# Designing a minibinder against SarZ

The target is SarZ, a helix-turn-helix transcriptional regulator from Succinivibrionaceae, and the sequence used may be just one domain of it. The site is mostly helical, with a short loop, and mixes hydrophobic side chains with charged and polar ones.

Target sequence: MEYKENHDYSCNKDITKIKQFNIRIFNQLLNEIGCTDFTCEQSFILQALWRKNELTCIEIANETGLAPNTVTVLLNNLSKNGMIERKANPKDRRQVIVRITEKGLNAKKDFDKVLSRIINIGFKDFTETEYEQFQKSLEKLCLSYENYFNSSLKEKIC

Starting binder, 71 residues: DEDEGLSESARRTRRLARRVARRLRRRRGGGSSSSEEEAEERFIFPVARYYRRFYYDDDEDIERALEEIFQ

A model of the two together, with the target as the first chain:
């Protein structure tokens, strides 16, 4: 039986490995600088809160692309470390409002240091043109999946 | 020029990264060559593109963040 080399166009293996190694390397680099306040996966939530200091759990799930139960687990860990606070929404008691603390805001400098290092590790051998072309293609792919998923989610919610 | 393969936005980011590289060298008190600027620019450029995409609209804010990171 012939190889299906012409039928494997998804890049899914490489995307999965990039995600898995990115997380592992990020956590290594955090440990190297002595940061124990958050992990790479918890930083996905912190990144949303660094842009907007108060968000609902639904908004966090939408911005991060994380499943709601994953968001809940990550928020529990961040709350334990004093990085965020939670309160019930006075307009909808079932909706939780998440607010970043001063400790959480101050953690951005550790994140930025580690992020700059992981970017340089990954793109060390890229020219600026190669990096730019890769980033544009990656953005287009990401947007295609987000648009499809959001259309499916909107249909289920509505 | 060699830059004809880059978009206008990417060329602006390269110039921004060069400005940051030059400022960092002046803060360090060292003399510098244009080859040292180009080497540091290549490490700054992808981080600058990241900040423009996710955090900042204004070039001055990006430059300030990068200077703090790469100091």
């Amino acid at each position: 039986m012939e190889y299906k080399e012409n039928h494997d166009y998804s890049c899914n293996k490489d995307i999965t490995k990039i995600k898995q190694f990115n997380i592992r390397i990020f956590n290594q680099l955090l440990n190297e600088i002595g940061c124990t306040d958050f992990t790479c996966e918890q930083s996905f939530i912190l990144q949303a809160l660094w842009r907007k200091n108060e968000l609902t759990c639904i908004e966090i799930a939408n911005e991060t692309g994380l499943a709601p139960n994953t968001v809940t687990v990550l928020l529990n860990n961040l709350s334990k470390n004093g990085m965020i606070e939670r309160k019930a929404n006075p307009k909808d008691r079932r909706q939780v409002i998440v607010r970043i603390t001063e400790k959480g805001l101050n953690a951005k400098k550790d994140f930025d240091k580690v992020l700059s290092r992981i970017i340089n590790i990954g793109f060390k051998d890229f020219t600026e043109t190669e990096y730019e072309q890769f980033q544009k293609s990656l953005e287009k792919l990401c947007l295609s999946y987000e648009n499809y998923f959001n259309s499916s989610l909107k249909e289920k919610i509505c | 020029d060699e830059d004809e393969g880059l978009s206008e936005s990417a060329r602006r980011t390269r110039r921004l990264a060069r400005r940051v590289a030059r400022r960092l060298r002046r803060r360090r008190g060292g003399g510098s060559s244009s080859s040292e600027e180009e080497a540091e620019e290549r490490f700054i450029f992808p981080v600058a593109r990241y900040y423009r995409r996710f955090y900042y609209d204004d070039d001055e804010d990006i430059e300030r963040a990068l200077e703090e990171i790469f100091q």

All structures and outcomes here come from computational prediction, not measurement. Each step makes one replacement in the running best, initially the starting binder, and is judged against it.

## Step 1

Q: Binder Arg14, in helix 1, lies against target Glu128 and forms a salt bridge with it. What follows from changing arginine 14 to tyrosine?

A: Predicted affinity falls. Tyr14 cannot be placed with confidence, but losing the positive partner for Glu128 is a plausible cause. Arg14 stays.

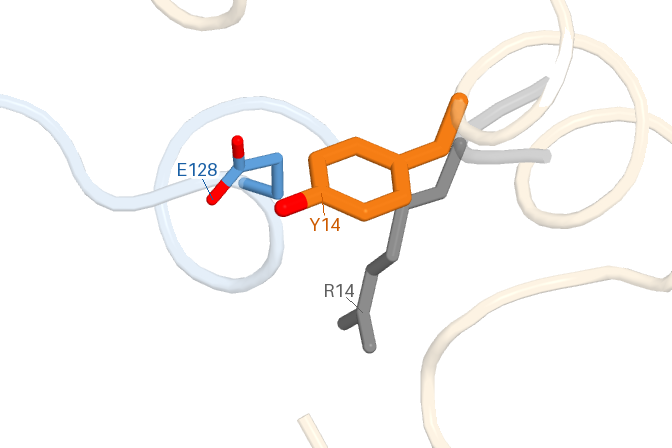
Arginine 14 to tyrosine near target Glu128, with the old side chain gray, the new one orange and target residues blue. Dashes in these pictures mark polar contacts in a single prediction; the text goes by what most predictions agree on, which may be fewer bonds.

## Step 2

Q: Binder Leu6, in the opening loop, rests on target Glu132. How does leucine 6 to asparagine fare?

A: The modelled interface deteriorates, so Leu6 is kept. The variant's pose is uncertain, though a polar amide may cover the glutamate's carbon stem less well than leucine.

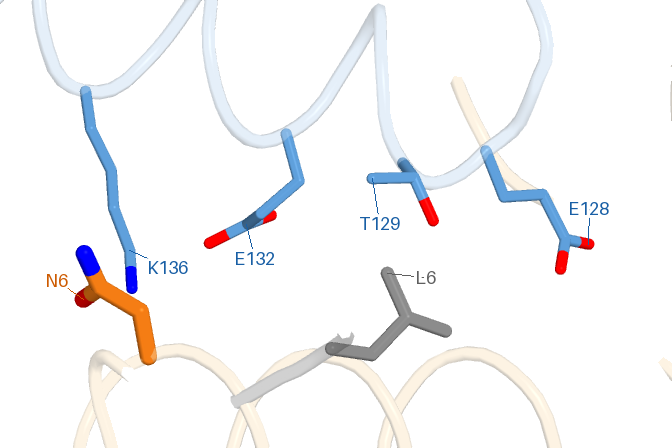
Leucine 6 to asparagine, overlaid on the earlier pose, with target Glu128, Thr129, Glu132 and Lys136.

## Step 3

Q: Binder Ala10, in helix 1, also touches target Glu132. What does alanine 10 to arginine do?

A: Predicted affinity falls sharply, and Ala10 remains. No reliable pose emerges. Arginine could in principle pair with the glutamate, but there may be room only for a small side chain.

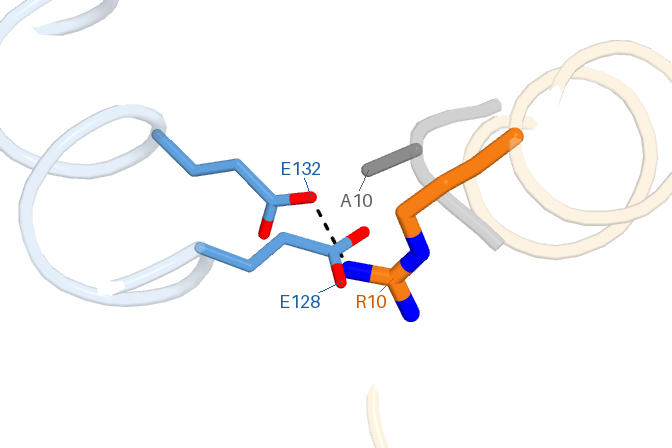
Alanine 10 to arginine, with target Glu128 and Glu132.

## Step 4

Q: Binder Tyr56, in the loop after helix 2, grazes target Lys108. What comes of tyrosine 56 to phenylalanine?

A: The modelled interface is essentially unchanged. Phe56 makes no lasting contact with the target, suggesting that the hydroxyl contributes little. Tyr56 stays.

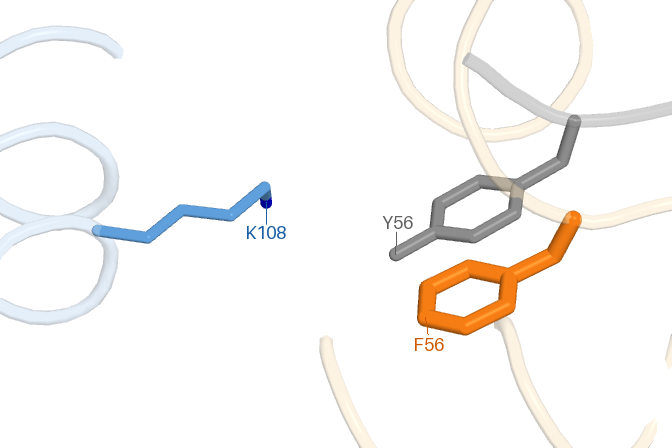
Tyrosine 56 to phenylalanine, with target Lys108.

## Step 5

Q: Binder Gly5, in the opening loop, just brushes target Thr129. What is the effect of glycine 5 to glutamine?

A: Predicted affinity holds about level. Gln5 settles against Thr129, but this contact from a loop apparently adds little, and Gly5 is retained.

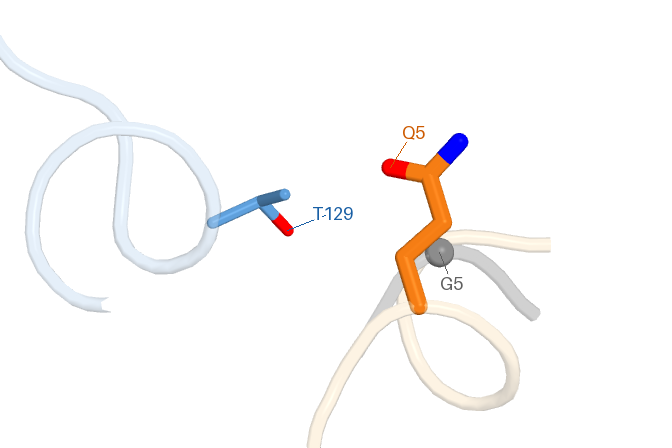
Glycine 5 to glutamine, with target Thr129.

## Step 6

Q: Binder Tyr50, in helix 2, hydrogen-bonds to target Gln47 and lies on target Leu115. How does tyrosine 50 to arginine turn out?

A: The modelled interface deteriorates, leaving Tyr50 in place. The new arrangement is uncertain. Tyrosine offers both a ring for the leucine and a hydroxyl for the glutamine, a combination that a flexible, charged chain probably matches poorly.

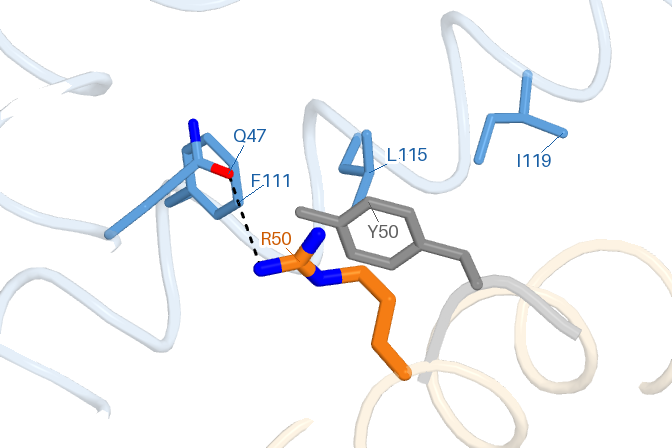
Tyrosine 50 to arginine, with target Gln47, Phe111, Leu115 and Ile119.

## Step 7

Q: Binder Pro46, in helix 2, sits against target Ile119 and Tyr131. What happens with proline 46 to phenylalanine?

A: Predicted affinity rises, and this becomes the running best. Phe46 reaches target Phe123, Phe126, Thr127, Glu128 and Tyr131, and its backbone hydrogen-bonds to Tyr131. The ring likely fills an aromatic pocket that proline leaves partly empty.

Neighbouring contacts shift too. Binder Tyr55 gains a hydrogen bond to target Gln47, and binder Glu41 no longer sits near the like-charged target Glu128, while binder Phe43 loses its backbone hydrogen bond to target Asn120.

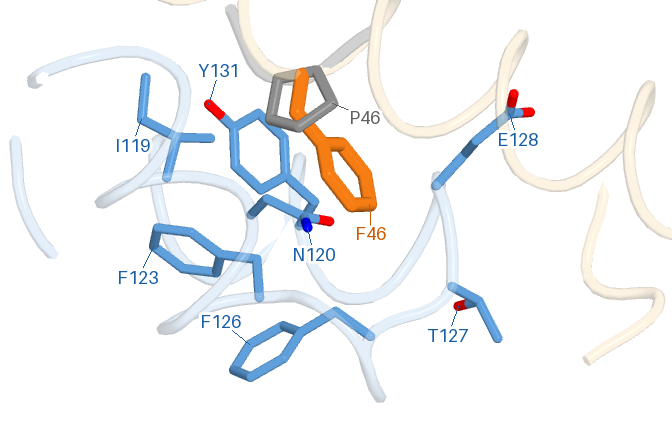
Proline 46 to phenylalanine, with target residues including Ile119, Phe123, Phe126 and Tyr131.

## Step 8

Q: Binder Phe43, in helix 2, contacts target Ser116, Ile119 and Asn120. What results from phenylalanine 43 to leucine?

A: The modelled interface improves, and Leu43 joins Phe46 in the running best. Leucine keeps the Ile119 and Asn120 contacts, while binder Arg53 gains a salt bridge to target Glu139. The smaller side chain may let the helix seat better, though the contacts do not establish this.

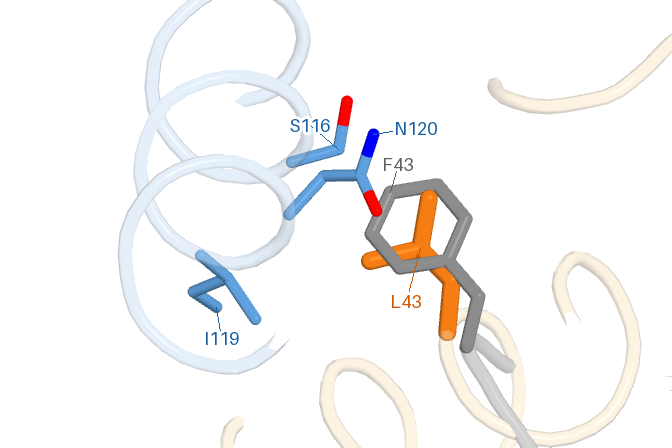
Phenylalanine 43 to leucine, with target Ser116, Ile119 and Asn120.

## Step 9

Q: Binder Phe45, in helix 2, lies across target Glu128 and Glu132. How does phenylalanine 45 to leucine compare?

A: Predicted affinity falls, so Phe45 stays. Leu45 touches only Glu128, and binder Ala10 also loses Glu132. A new salt bridge from binder Arg49 to target Glu128 does not compensate. Leucine may be too small to span both glutamates.

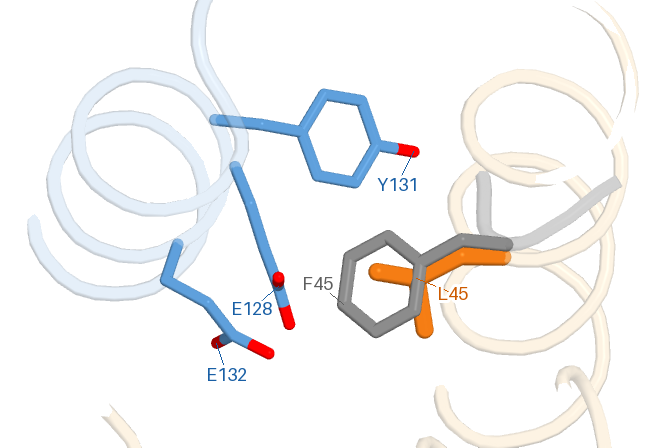
Phenylalanine 45 to leucine, with target Glu128, Tyr131 and Glu132.

## Step 10

Q: With binder Phe45 still on target Glu128 and Glu132, what does phenylalanine 45 to tryptophan bring?

A: The modelled interface deteriorates, and Phe45 is kept. Trp45 meets target Glu128 and Tyr131, but binder Phe46 loses its Glu128 contact and its backbone hydrogen bond to Tyr131. With both a smaller and a larger residue doing worse, this position seems to need phenylalanine's size and shape.

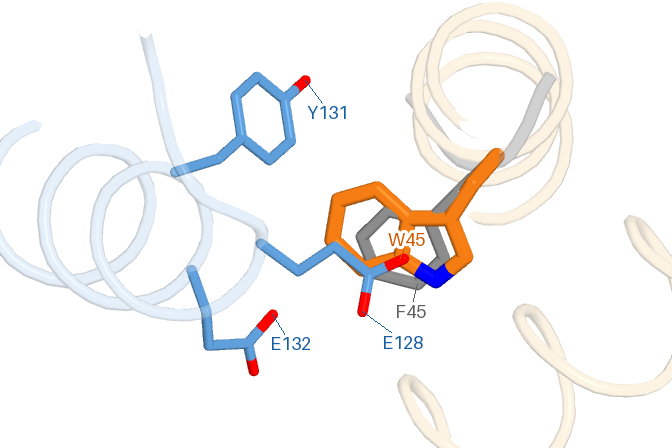
Phenylalanine 45 to tryptophan, with target Glu128, Tyr131 and Glu132.

## Step 11

Q: Binder Arg49, in helix 2, touches target Tyr131 and Glu132 and forms a salt bridge with the latter. What follows from arginine 49 to tyrosine?

A: Predicted affinity rises, and Tyr49 is carried forward with Leu43 and Phe46. Its ring covers target Tyr131, Glu132 and Gln135, and binder Ser7 now hydrogen-bonds to Glu132 through both backbone and side chain. These gains appear to outweigh the loss of the Arg49 salt bridge and of the one between binder Arg53 and target Glu139.

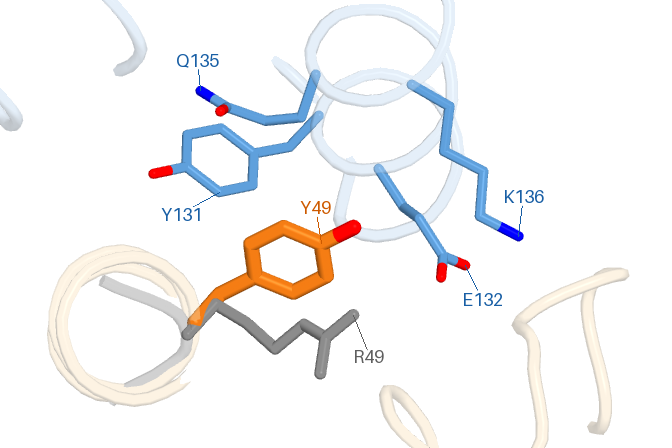
Arginine 49 to tyrosine, with target Tyr131, Glu132, Gln135 and Lys136.

## Step 12

Q: Binder Phe46 now contacts target Ile119, Phe123, Phe126, Thr127, Glu128 and Tyr131, with a backbone hydrogen bond to Tyr131. How does phenylalanine 46 to leucine fare?

A: The modelled interface deteriorates, so Phe46 remains. Leu46 keeps the hydrogen bond but, like proline, reaches only Ile119 and Tyr131. Binder Tyr50 also loses its hydrogen bond to target Gln47. Hydrophobicity alone seems insufficient without a ring that extends into the pocket.

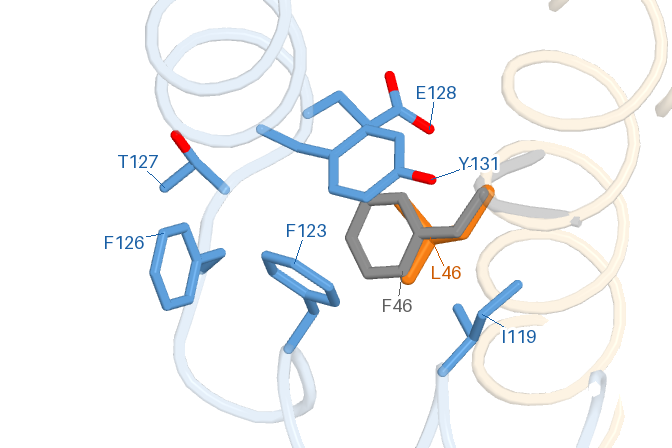
Phenylalanine 46 to leucine, with target residues including Ile119, Phe123, Phe126 and Tyr131.

## Step 13

Q: Binder Glu4, in the opening loop, hydrogen-bonds through its backbone to target Thr129. What comes of glutamate 4 to proline?

A: Predicted affinity hardly moves. Pro4 has no persistent target contact, so that hydrogen bond appears dispensable. The running best keeps Glu4.

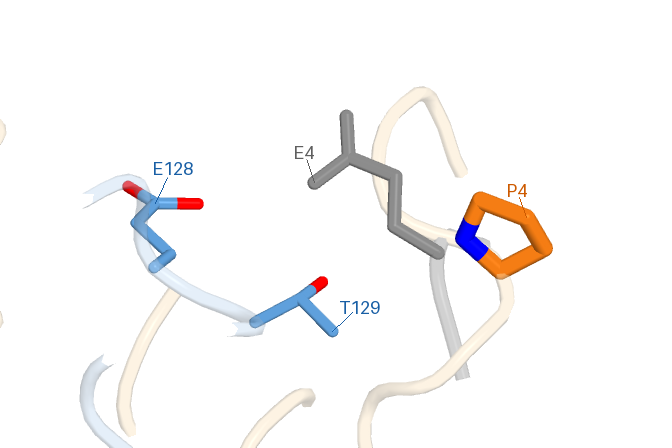
Glutamate 4 to proline, with target Glu128 and Thr129.

## Step 14

Q: Binder Tyr56, in its loop, now hydrogen-bonds to target Lys108. What does tyrosine 56 to histidine do?

A: The modelled interface is much the same, and Tyr56 stays. His56 only skims target Arg51. Together with the phenylalanine result, this suggests a tolerant edge position.

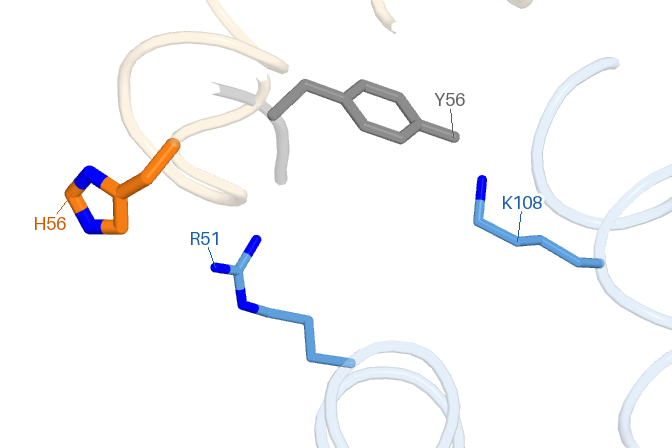
Tyrosine 56 to histidine, with target Arg51 and Lys108.

## Step 15

Q: Binder Arg42, in helix 2, hydrogen-bonds to the backbone of target Lys124 and Phe126 and leans on target Glu128. What is the effect of arginine 42 to lysine?

A: There is no clear change in predicted affinity, so Arg42 is retained. Lys42 gives up the Glu128 contact but keeps both hydrogen bonds. Either long, positive donor seems able to serve the loop's carbonyls.

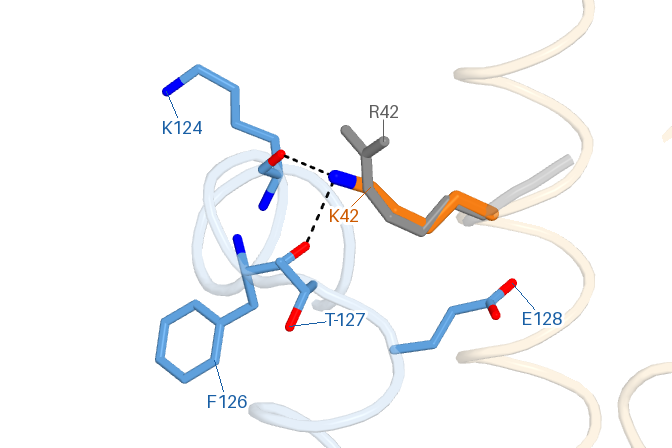
Arginine 42 to lysine, with target Lys124, Phe126, Thr127 and Glu128.

## Step 16

Q: Binder Tyr49, in helix 2, covers target Tyr131, Glu132 and Gln135. How does tyrosine 49 to glutamine turn out?

A: Predicted affinity falls, and Tyr49 stays. Gln49 touches only Tyr131, and binder Arg53 loses a hydrogen bond to target Gln135. A broad ring probably suits this surface better than the narrow chain of either glutamine or arginine.

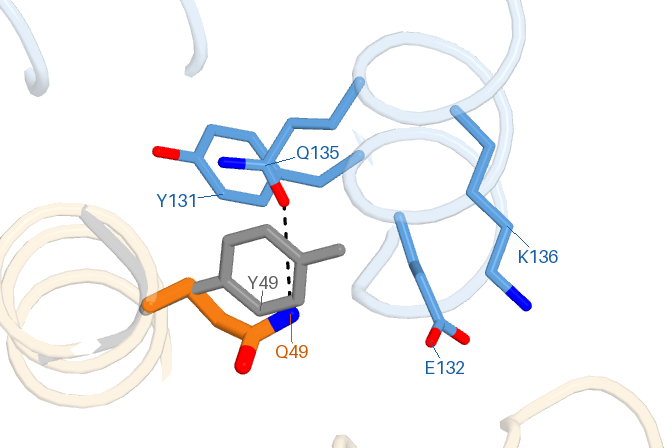
Tyrosine 49 to glutamine, with target Tyr131, Glu132, Gln135 and Lys136.

## Step 17

Q: Binder Ile69, in helix 3, rests against target Asp112. What happens with isoleucine 69 to valine?

A: The modelled interface neither improves nor deteriorates appreciably. Val69 makes the same contact, so isoleucine's extra carbon seems unimportant. Ile69 is kept.

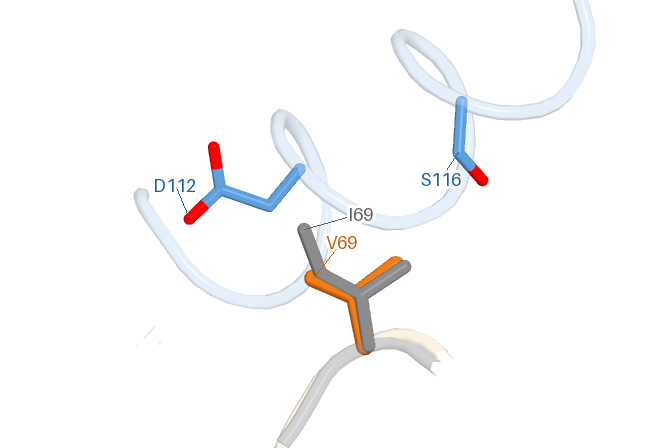
Isoleucine 69 to valine, with target Asp112 and Ser116.

## The final design

The best design overall carries proline 46 to phenylalanine, phenylalanine 43 to leucine and arginine 49 to tyrosine. Its interface is modelled with confidence, and its predicted affinity is far above that of the starting binder.

Final sequence: DEDEGLSESARRTRRLARRVARRLRRRRGGGSSSSEEEAEERLIFFVAYYYRRFYYDDDEDIERALEEIFQ

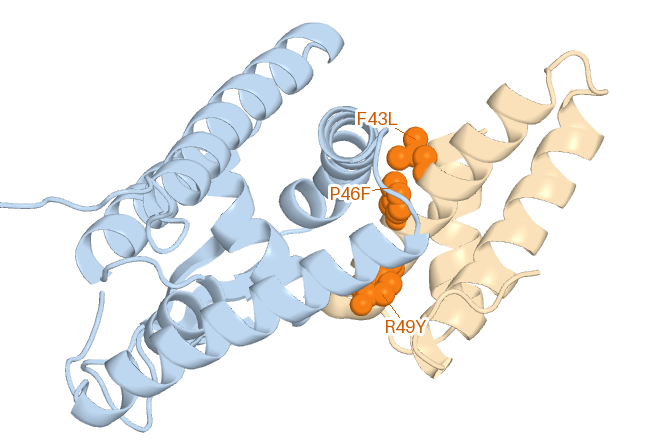
The final complex, with the target pale blue, the binder pale orange and the side chains that differ from the start as orange spheres.

## What this target wants

The predictions favor an interface carried by binder helix 2. They prefer phenylalanine at 46, reaching the pocket of target Ile119, Phe123, Phe126 and Tyr131, and tyrosine at 49, covering target Tyr131, Glu132 and Gln135. Binder position 45 does best with phenylalanine beside target Glu128, position 43 with leucine against target Ile119 and Asn120, and position 50 with tyrosine linking target Gln47 and Leu115.

Around this core, they favor binder Arg14 paired with target Glu128, and a hydrophobic Leu6 and small Ala10 near target Glu132. Binder position 42 accepts arginine or lysine, and positions 4, 5, 56 and 69 tolerate the replacements tried.

On the binder, the predictions advise against shrinking the rings at 45, 46 or 49, enlarging 45, removing the charge at 14, or making 6 polar. They also disfavor arginine at 10, 49 and 50: an acidic neighbour on the target does not by itself make a positive side chain the better choice.